A nanobody against a helical site on a sigma factor sensor

A surface that mixes greasy and charged side chains poses two chemical problems at once. A binder has to cover the nonpolar groups closely enough to displace water, yet any charge it buries needs a new polar partner. The target here, the sensor of an ECF-type sigma factor from Sphingobacteriaceae, offered such a surface, mostly on helices, and the binder was a 118-residue nanobody. All structures and outcomes below came from computation, and no affinity was measured.

Target sequence: MKKWIFSTLLYLSVFVTVPAAAQHENKHIDAVKIEFLTKKLDLSPEEAQKFWPVYHNYQREMISIFKERRRARQLQKEANTPPDELKFETRILETKKRYRKEFQDVLPAQKADLVFPAEREFREWLINQLRERRQHP

Starting nanobody: QVQLVESGGGLVQPGGSLRLSCVASGFTSSLYVMNWFRQAPGKEREFVAGVLGSVDSTYYADSVKGRFTVSRDDAKNTVYLQMNSLKPEDTGVYYCKRSDPFSKITLWGQGTQVTVSS

The two are predicted to dock like this:
Amino acid sequence: MKKWIFSTLLYLSVFVTVPAAAQHENKHIDAVKIEFLTKKLDLSPEEAQKFWPVYHNYQREMISIFKERRRARQLQKEANTPPDELKFETRILETKKRYRKEFQDVLPAQKADLVFPAEREFREWLINQLRERRQHP
Amino acid sequence: QVQLVESGGGLVQPGGSLRLSCVASGFTSSLYVMNWFRQAPGKEREFVAGVLGSVDSTYYADSVKGRFTVSRDDAKNTVYLQMNSLKPEDTGVYYCKRSDPFSKITLWGQGTQVTVSS
């Protein structure tokens, strides 16, 4: 009884503080990503004004797909059935193909072709930083 | 040439304070992570605290929260670790490490010894 109440209160405390802390941390991570991609793609101010709205739309679509996949995985786990990963991989690929064309509409081809490689480079660097913070060697 | 140099270590009594410095030279980017690690004798190196350059974002290991503070002086290319309420468990060699997303090179300083003993 006491242990269950303590665990529930701990989760509620983490939940209450985590949304605020996660929102603040995400804002800093987004600022770092913007600076990285701007420099990596060598965006002029004019190019940046055209690029960032398109890139943010791409991010929103990808986040929506990932949320939907997470929900589907949870439902399939509860039903004890294998997840349909190919459906989501196809949607991810088709979304990236569509946005590659949209990036080409707002950037020179050389810069547009670097968007996904640069995004991967940033993601890999960020993952490494997070692992180092949590590693107990 | 790029390099990191730590300083400010020493012998201090429990409850005392020390301020470590990490001076970076040869770097041109303002976008970086600078982390402090420490290694006690016979133990593995562990994360202590860090800062994300260009923004005021700091992160601390649970064992040092409330006692240690990371700060920066970008004009001097220096990151500080203010260590208060020091405990014998804080004894070790303290290293700074710099990483940025443009470089494939990770740099470590040579370390500075911190000894907390009565």

Numbering runs sequentially along each chain and follows no antibody scheme. In the starting model, CDR1 touched target Val32, Glu35, Phe36, Trp125 and Gln129, while CDR2 reached target His28, Val32 and Arg133. CDR3 met target Phe36, Lys39, Trp125, Gln129 and Glu132. Every mutation was made in the binder, and each mutant was compared with the working design, meaning the best one up to that point.

1. As far as predicted binding went, p.Tyr59Phe + p.Asp100Trp was detrimental. Tyr59 in CDR2 had rested against target Arg133, and the backbone of Asp100 in CDR3 had hydrogen-bonded to target Trp125. The mutant lost a hydroxyl at one position and traded a small acid for a bulky ring at the other. It gave no reliable model of the complex, so neither change could be singled out.

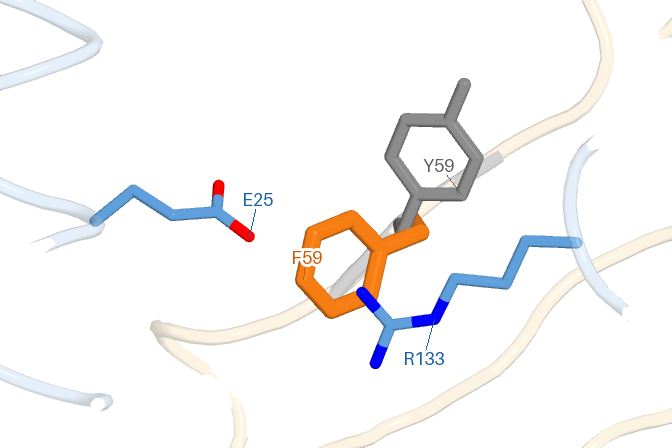
Binder p.Tyr59Phe, overlaid on the earlier pose near target Glu25 and Arg133, with the old side chain gray, the new one orange and target residues blue. Here and below, any dashes link polar atoms that lie close in one sampled model; a bond that most other predictions lack is treated as absent in the text.

2. With p.Val55Leu + p.Asp100Glu, the complex was predicted to form less readily. Val55 in CDR2 had lain against target His28. Each mutation added one carbon and kept the chemical class, yet the binder could no longer be placed with confidence. Preserving charge and hydrophobicity was apparently not enough for this pair.

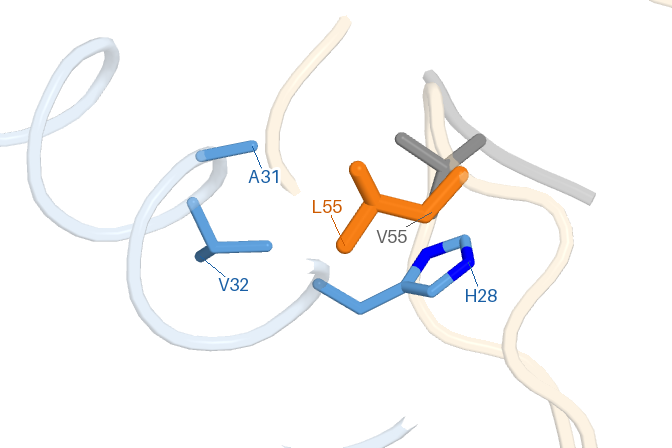
Binder p.Val55Leu with target His28, Ala31 and Val32.

3. With p.Leu31Ile, predicted binding went up. Leu31 in CDR1 had touched target Val32, Glu35 and Phe36, whereas Ile31 kept only the latter two, so added contact did not explain the gain. Isoleucine branches closer to the backbone and may have seated the loop better. This mutant became the working design.

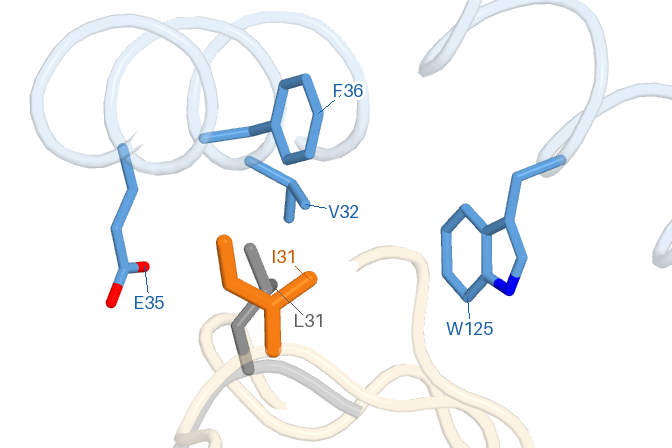
Binder p.Leu31Ile with target Val32, Glu35, Phe36 and Trp125.

4. With p.Ser54His + p.Asp100His installed, the nanobody was predicted to be a far inferior binder. Ser54 in CDR2 had hydrogen-bonded to target Glu35, while Asp100 only grazed target Trp125 in this working design. No trustworthy pose emerged. An imidazole may have been unable to stand in for the short hydroxyl, although either histidine could have been responsible.

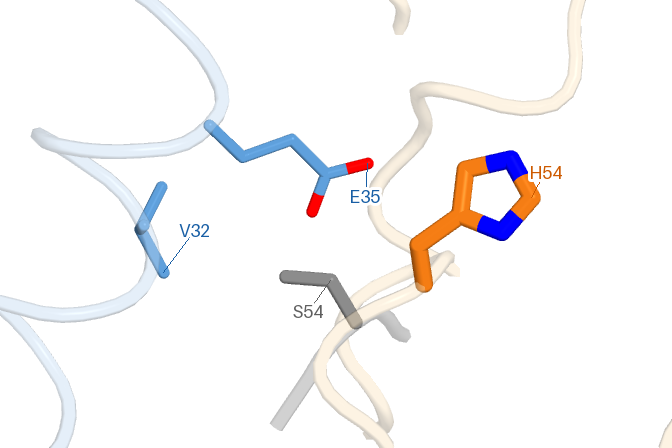
Binder p.Ser54His with target Val32 and Glu35.

5. The pair p.Tyr59Pro + p.Lys104Arg greatly weakened predicted binding. Tyr59 had leaned on target Arg133, and Lys104 in CDR3 had formed a salt bridge with target Glu121. Arginine retained the charge, but proline removed both the aromatic ring and a backbone NH. That made proline the likelier cause on chemical grounds, though the mutant's placement was too uncertain to tell.

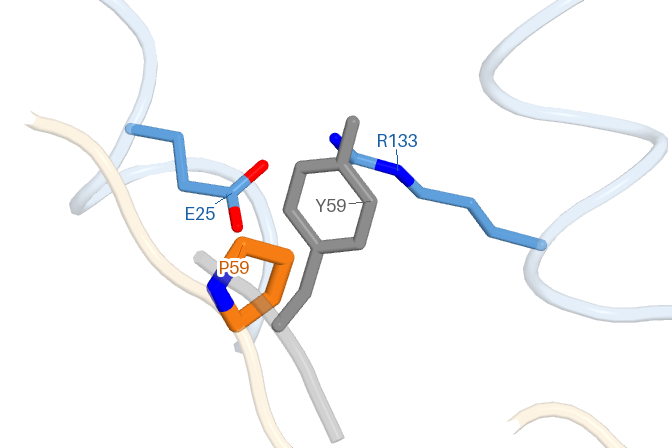
Binder p.Tyr59Pro with target Glu25 and Arg133.

6. By prediction, p.Ser57Arg + p.Pro101Ile left the nanobody binding about as tightly as before. In CDR2, Arg57 kept serine's contact with target His28 and added a salt bridge to target Glu25. In CDR3, Ile101 touched target Phe122 as well as proline's partners, Phe36 and Trp125. Binder Ile31 also reached target Trp125, but Ser54 lost its hydrogen bond to target Glu35. Gains and losses may have cancelled, and neither mutation was kept.

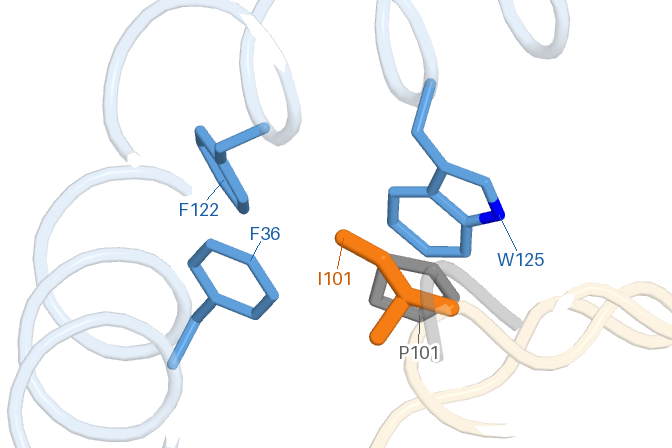
Binder p.Pro101Ile with target Phe36, Phe122 and Trp125.

7. For binding to the target, p.Ile31Val + p.Lys97Asn was computed to be detrimental. The shorter Val31 still met target Glu35 but no longer reached Phe36. Lys97 in CDR3 had lain along target Glu132 and formed a salt bridge with it, whereas neutral Asn97 hardly reached it. A nonpolar contact and an ion pair thus disappeared together, and either could have mattered.

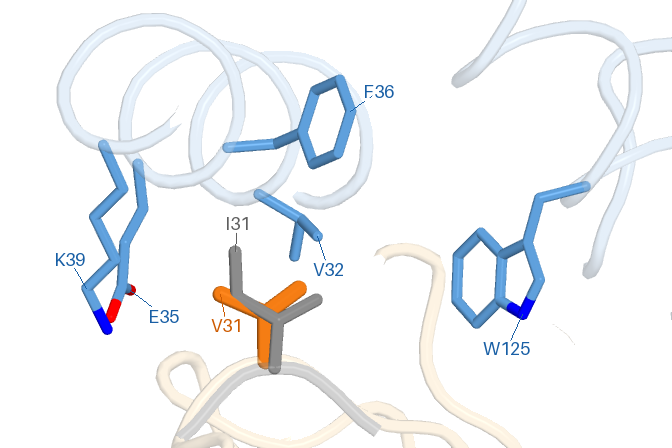
Binder p.Ile31Val with target Val32, Glu35, Phe36, Lys39 and Trp125.

8. When the binder underwent p.Tyr59Phe + p.Lys97Arg, its complex was expected to form less readily. Phe59 still lay against target Arg133, Arg97 retained the salt bridge to target Glu132, and binder Ser57 gained a hydrogen bond to target His28. Lysine's close packing on Glu132 was lost, however. That fit, or the tyrosine hydroxyl, may have counted, but the contacts did not settle the question.

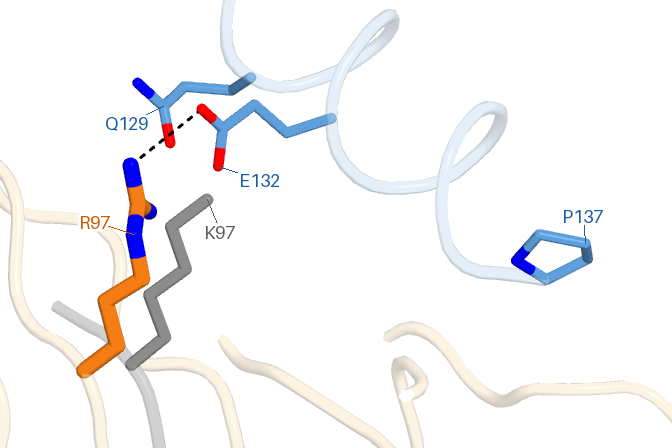
Binder p.Lys97Arg with target Gln129, Glu132 and Pro137.

9. What happened with p.Ile31His was that predicted binding fell sharply. Ile31 had sat against target Glu35 and Phe36, and histidine in its place gave no dependable pose. Because this mutation came alone, the loss belonged to position 31. A flat, polar ring probably suited the spot beside Phe36 less well than a branched hydrocarbon.

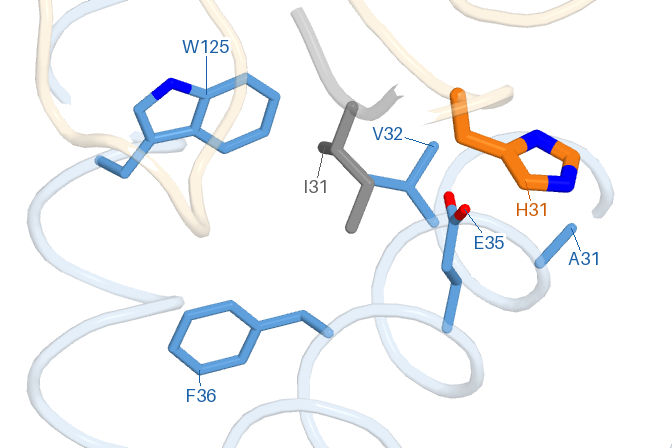
Binder p.Ile31His with target Ala31, Val32, Glu35, Phe36 and Trp125.

10. With p.Ser57Tyr + p.Ser103Thr installed, the nanobody proved a superior binder in the prediction. Ser57 had touched only target His28, but Tyr57 spread across His24, Glu25 and His28 and hydrogen-bonded to Glu25. Binder Asn35 gained a hydrogen bond to target Glu132, framework Phe37 settled against the same glutamate, and Ser99 lost its bond to target Gln129. Position 103 in CDR3 had no stable contact before or after, so tyrosine was the more plausible contributor, though it was not tested alone. Both mutations entered the working design.

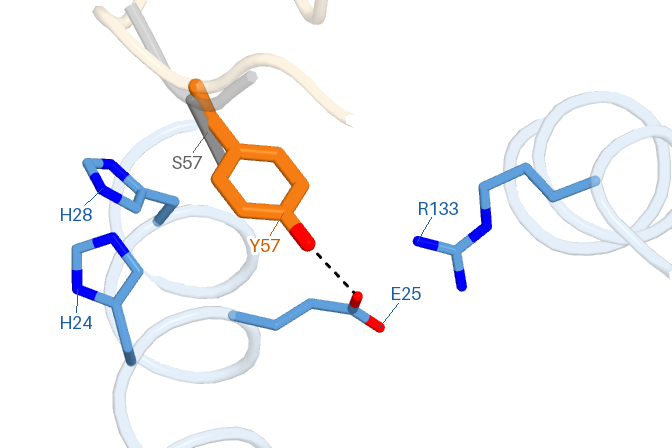
Binder p.Ser57Tyr with target His24, Glu25, His28 and Arg133.

11. Together, p.Asp100Val + p.Lys104Asn severely weakened modelled binding. The backbone of Asp100 had bonded to target Trp125, and Lys104 had both packed and paired its charge with target Glu121. No convincing complex was found. Asparagine could not supply that charge, and valine may have altered the loop's shape, but their effects were inseparable.

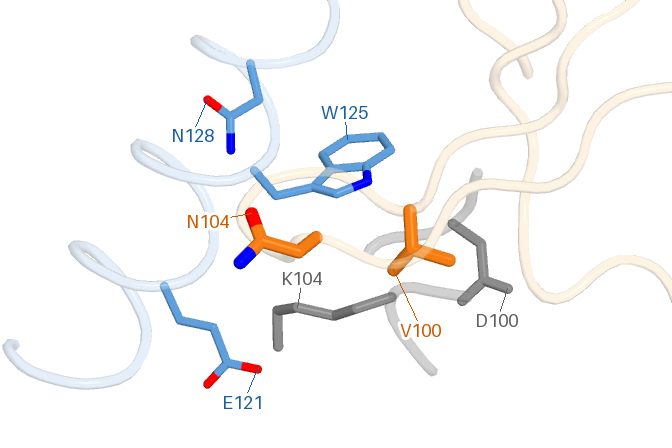
Binder p.Asp100Val + p.Lys104Asn, overlaid on the earlier pose near target Glu121, Trp125 and Asn128.

12. According to the prediction, p.Tyr57Ala + p.Phe102Tyr left the nanobody binding much less tightly. Ala57 kept target His28 but gave up His24 and Glu25, while Tyr102 in CDR3 met target Phe36 and Lys39 just as phenylalanine had. Binder Tyr59 picked up target Glu25, but hydrogen bonds from Ser30 to target Lys39 and from Asn35 to target Glu132 vanished. Losing the ring at 57 was the most visible change, though the new hydroxyl at 102 may also have cost something.

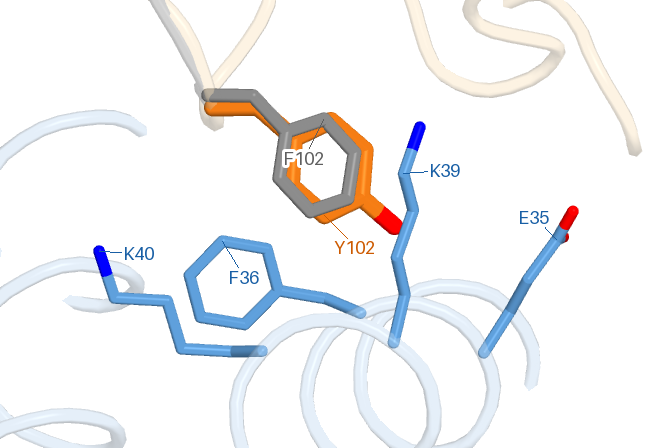
Binder p.Phe102Tyr with target Glu35, Phe36, Lys39 and Lys40.

13. As far as computed binding went, p.Asp56Gln + p.Ser99Tyr was strongly detrimental. Asp56 in CDR2 had only brushed target His28, whereas Ser99 in CDR3 had hydrogen-bonded to target Trp125. The mutant had no well-defined pose. Crowding by a large ring at 99 was a reasonable explanation, but a contribution from glutamine could not be excluded.

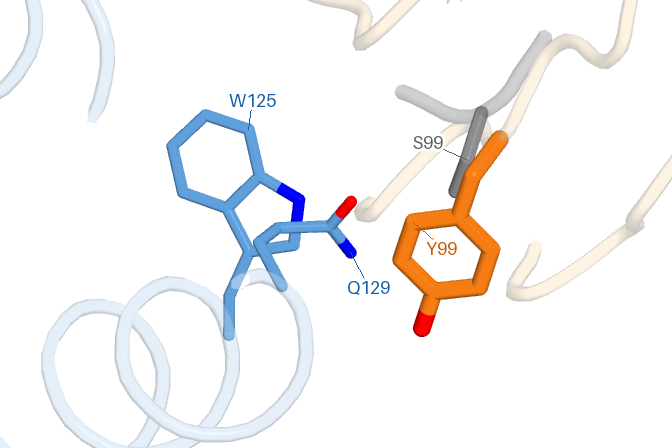
Binder p.Ser99Tyr with target Trp125 and Gln129.

14. With p.Met34Val + p.Asp56Gly, the complex was predicted to form more readily. Position 34 in CDR1 had no lasting target contact in either form, and Gly56 gave up aspartate's marginal touch on target His28. Binder Asn35 gained a hydrogen bond to the backbone of target Gln129. The effect was presumably indirect, perhaps through repacking beside Asn35 or a more relaxed CDR2 turn. Both mutations were carried into the working design.

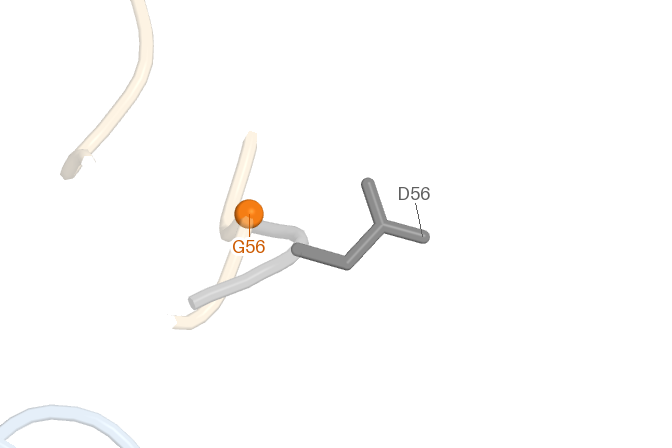
Binder p.Asp56Gly, with no target residue near enough to be drawn.

15. With p.Pro101Phe, predicted binding went down steeply. Phe101 kept proline's contacts with target Phe36 and Trp125 and added Glu121 and Phe122. The rest of the interface shifted. Binder Leu52 and Val55 gained contacts, but Tyr57 left target His24, Ser30 lost its bond to target Lys39, and Ser99 switched from target Trp125 to Gln129. Since isoleucine had been tolerated in mutant 6, albeit with a second mutation, the ring's bulk seemed a likelier problem than the loss of proline.

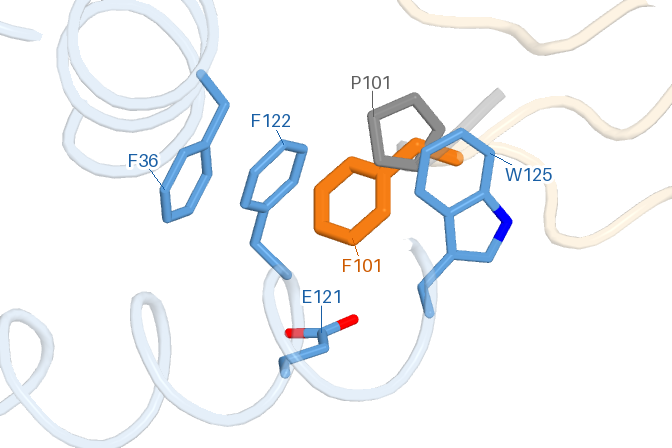
Binder p.Pro101Phe with target Phe36, Glu121, Phe122 and Trp125.

16. With p.Tyr57Asp + p.Asp100Ser installed, the nanobody was expected to be a much poorer binder. Asp57 hydrogen-bonded to target His28 but abandoned His24 and Glu25, whose negative charge may have repelled it. Ser100 lost the backbone bond to target Trp125. Binder Ser99 gained a bond to target Gln129, but Asn35 lost its own, and Phe37 and Ser54 parted from target Pro137 and Glu35, respectively. Either mutation could have driven these losses.

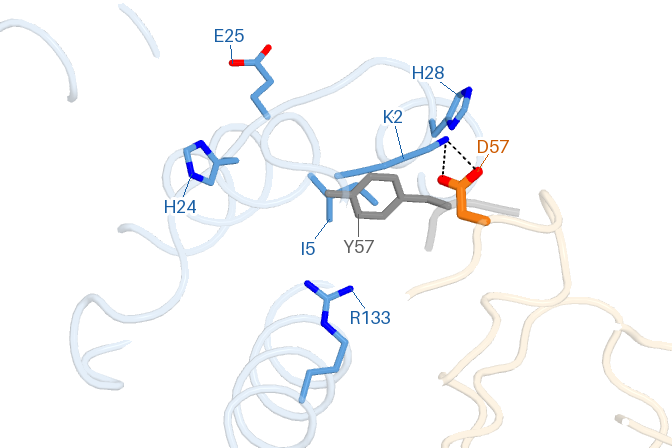
Binder p.Tyr57Asp with target His24, Glu25, His28 and Arg133.

17. The pair p.Ile31Val + p.Lys97Asn, repeated on the newer working design, weakened predicted binding. Ile31 had by now been touching target Val32, Glu35, Phe36 and Trp125, of which Val31 retained only Glu35. Asn97 made a hydrogen bond to target Glu132 in place of the salt bridge, while binder Asn35 lost its bonds to target Gln129 and Glu132. New contacts from Leu52 and Ser99 apparently did not compensate.

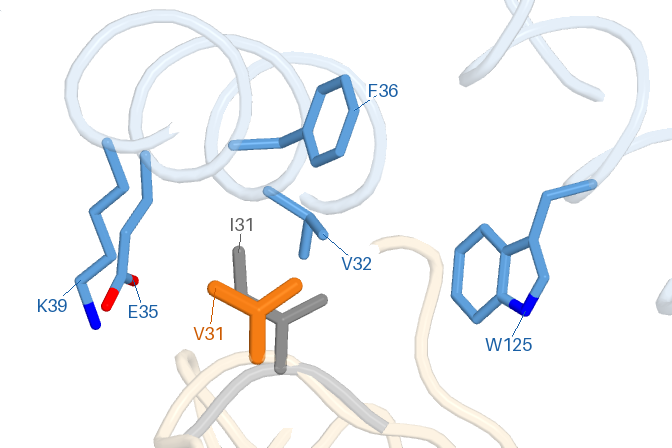
Binder p.Ile31Val with target Val32, Glu35, Phe36, Lys39 and Trp125.

18. In the model, p.Ser30Asp left the nanobody binding about as tightly as before. Ser30 in CDR1 had hydrogen-bonded to both target Glu35 and Lys39, whereas Asp30 formed a salt bridge with Lys39 alone. Binder Lys104 gained contact with target Trp125, and Ile31 lost Val32. An ion pair next to another acid seemed worth no more than a hydroxyl serving both partners, and the mutation was not kept.

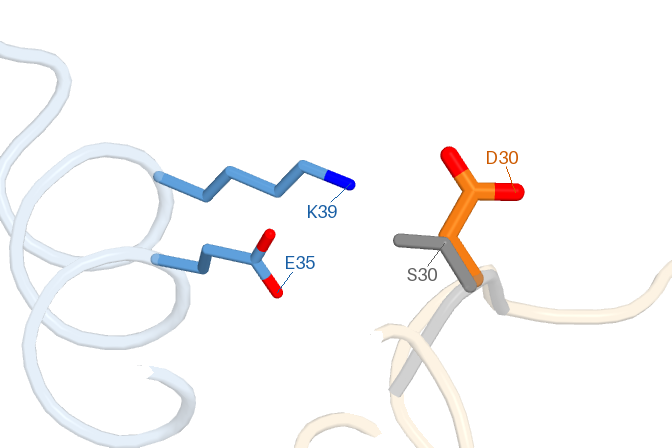
Binder p.Ser30Asp with target Glu35 and Lys39.

The best design overall was mutant 14, which carried p.Leu31Ile + p.Met34Val + p.Asp56Gly + p.Ser57Tyr + p.Ser103Thr. Its predicted binding was far better than that of the start, and its interface was modelled with confidence.

Final nanobody: QVQLVESGGGLVQPGGSLRLSCVASGFTSSIYVVNWFRQAPGKEREFVAGVLGSVGYTYYADSVKGRFTVSRDDAKNTVYLQMNSLKPEDTGVYYCKRSDPFTKITLWGQGTQVTVSS

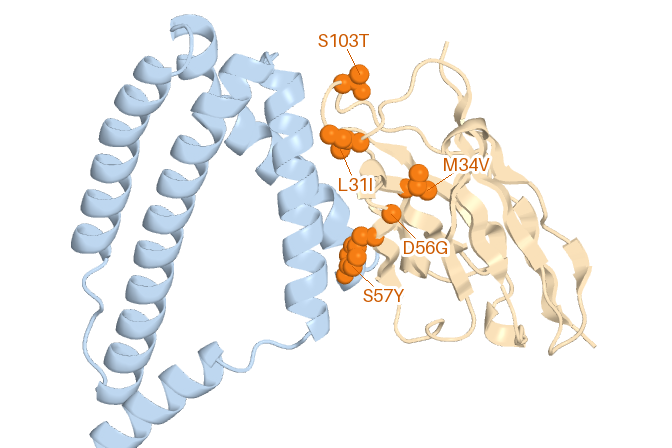
The final complex, with the target pale blue, the binder pale orange and the side chains that differ from the start as orange spheres.

On the nonpolar patch around target Phe36 and Trp125, the predictions favored a close fit, with isoleucine at binder position 31, compact proline at 101 and phenylalanine at 102. They favored tyrosine at 57, covering target His24, Glu25 and His28, and keeping Tyr59 against target Arg133. Among polar contacts, the best design paired binder Lys97 and Lys104 with target Glu132 and Glu121, and used the small, neutral Ser30, Asn35, Ser54 and Ser99 for hydrogen bonds. Val34 and Gly56 were favored as a pair without steadily touching the target.

The clearest things to avoid, each tested alone, were histidine at 31 and phenylalanine at 101. With less certainty, because those mutations always came in pairs, the predictions also argued against replacing Asp100 or either lysine, shrinking Ile31 or Tyr57, and putting rings in place of Ser54 or Ser99.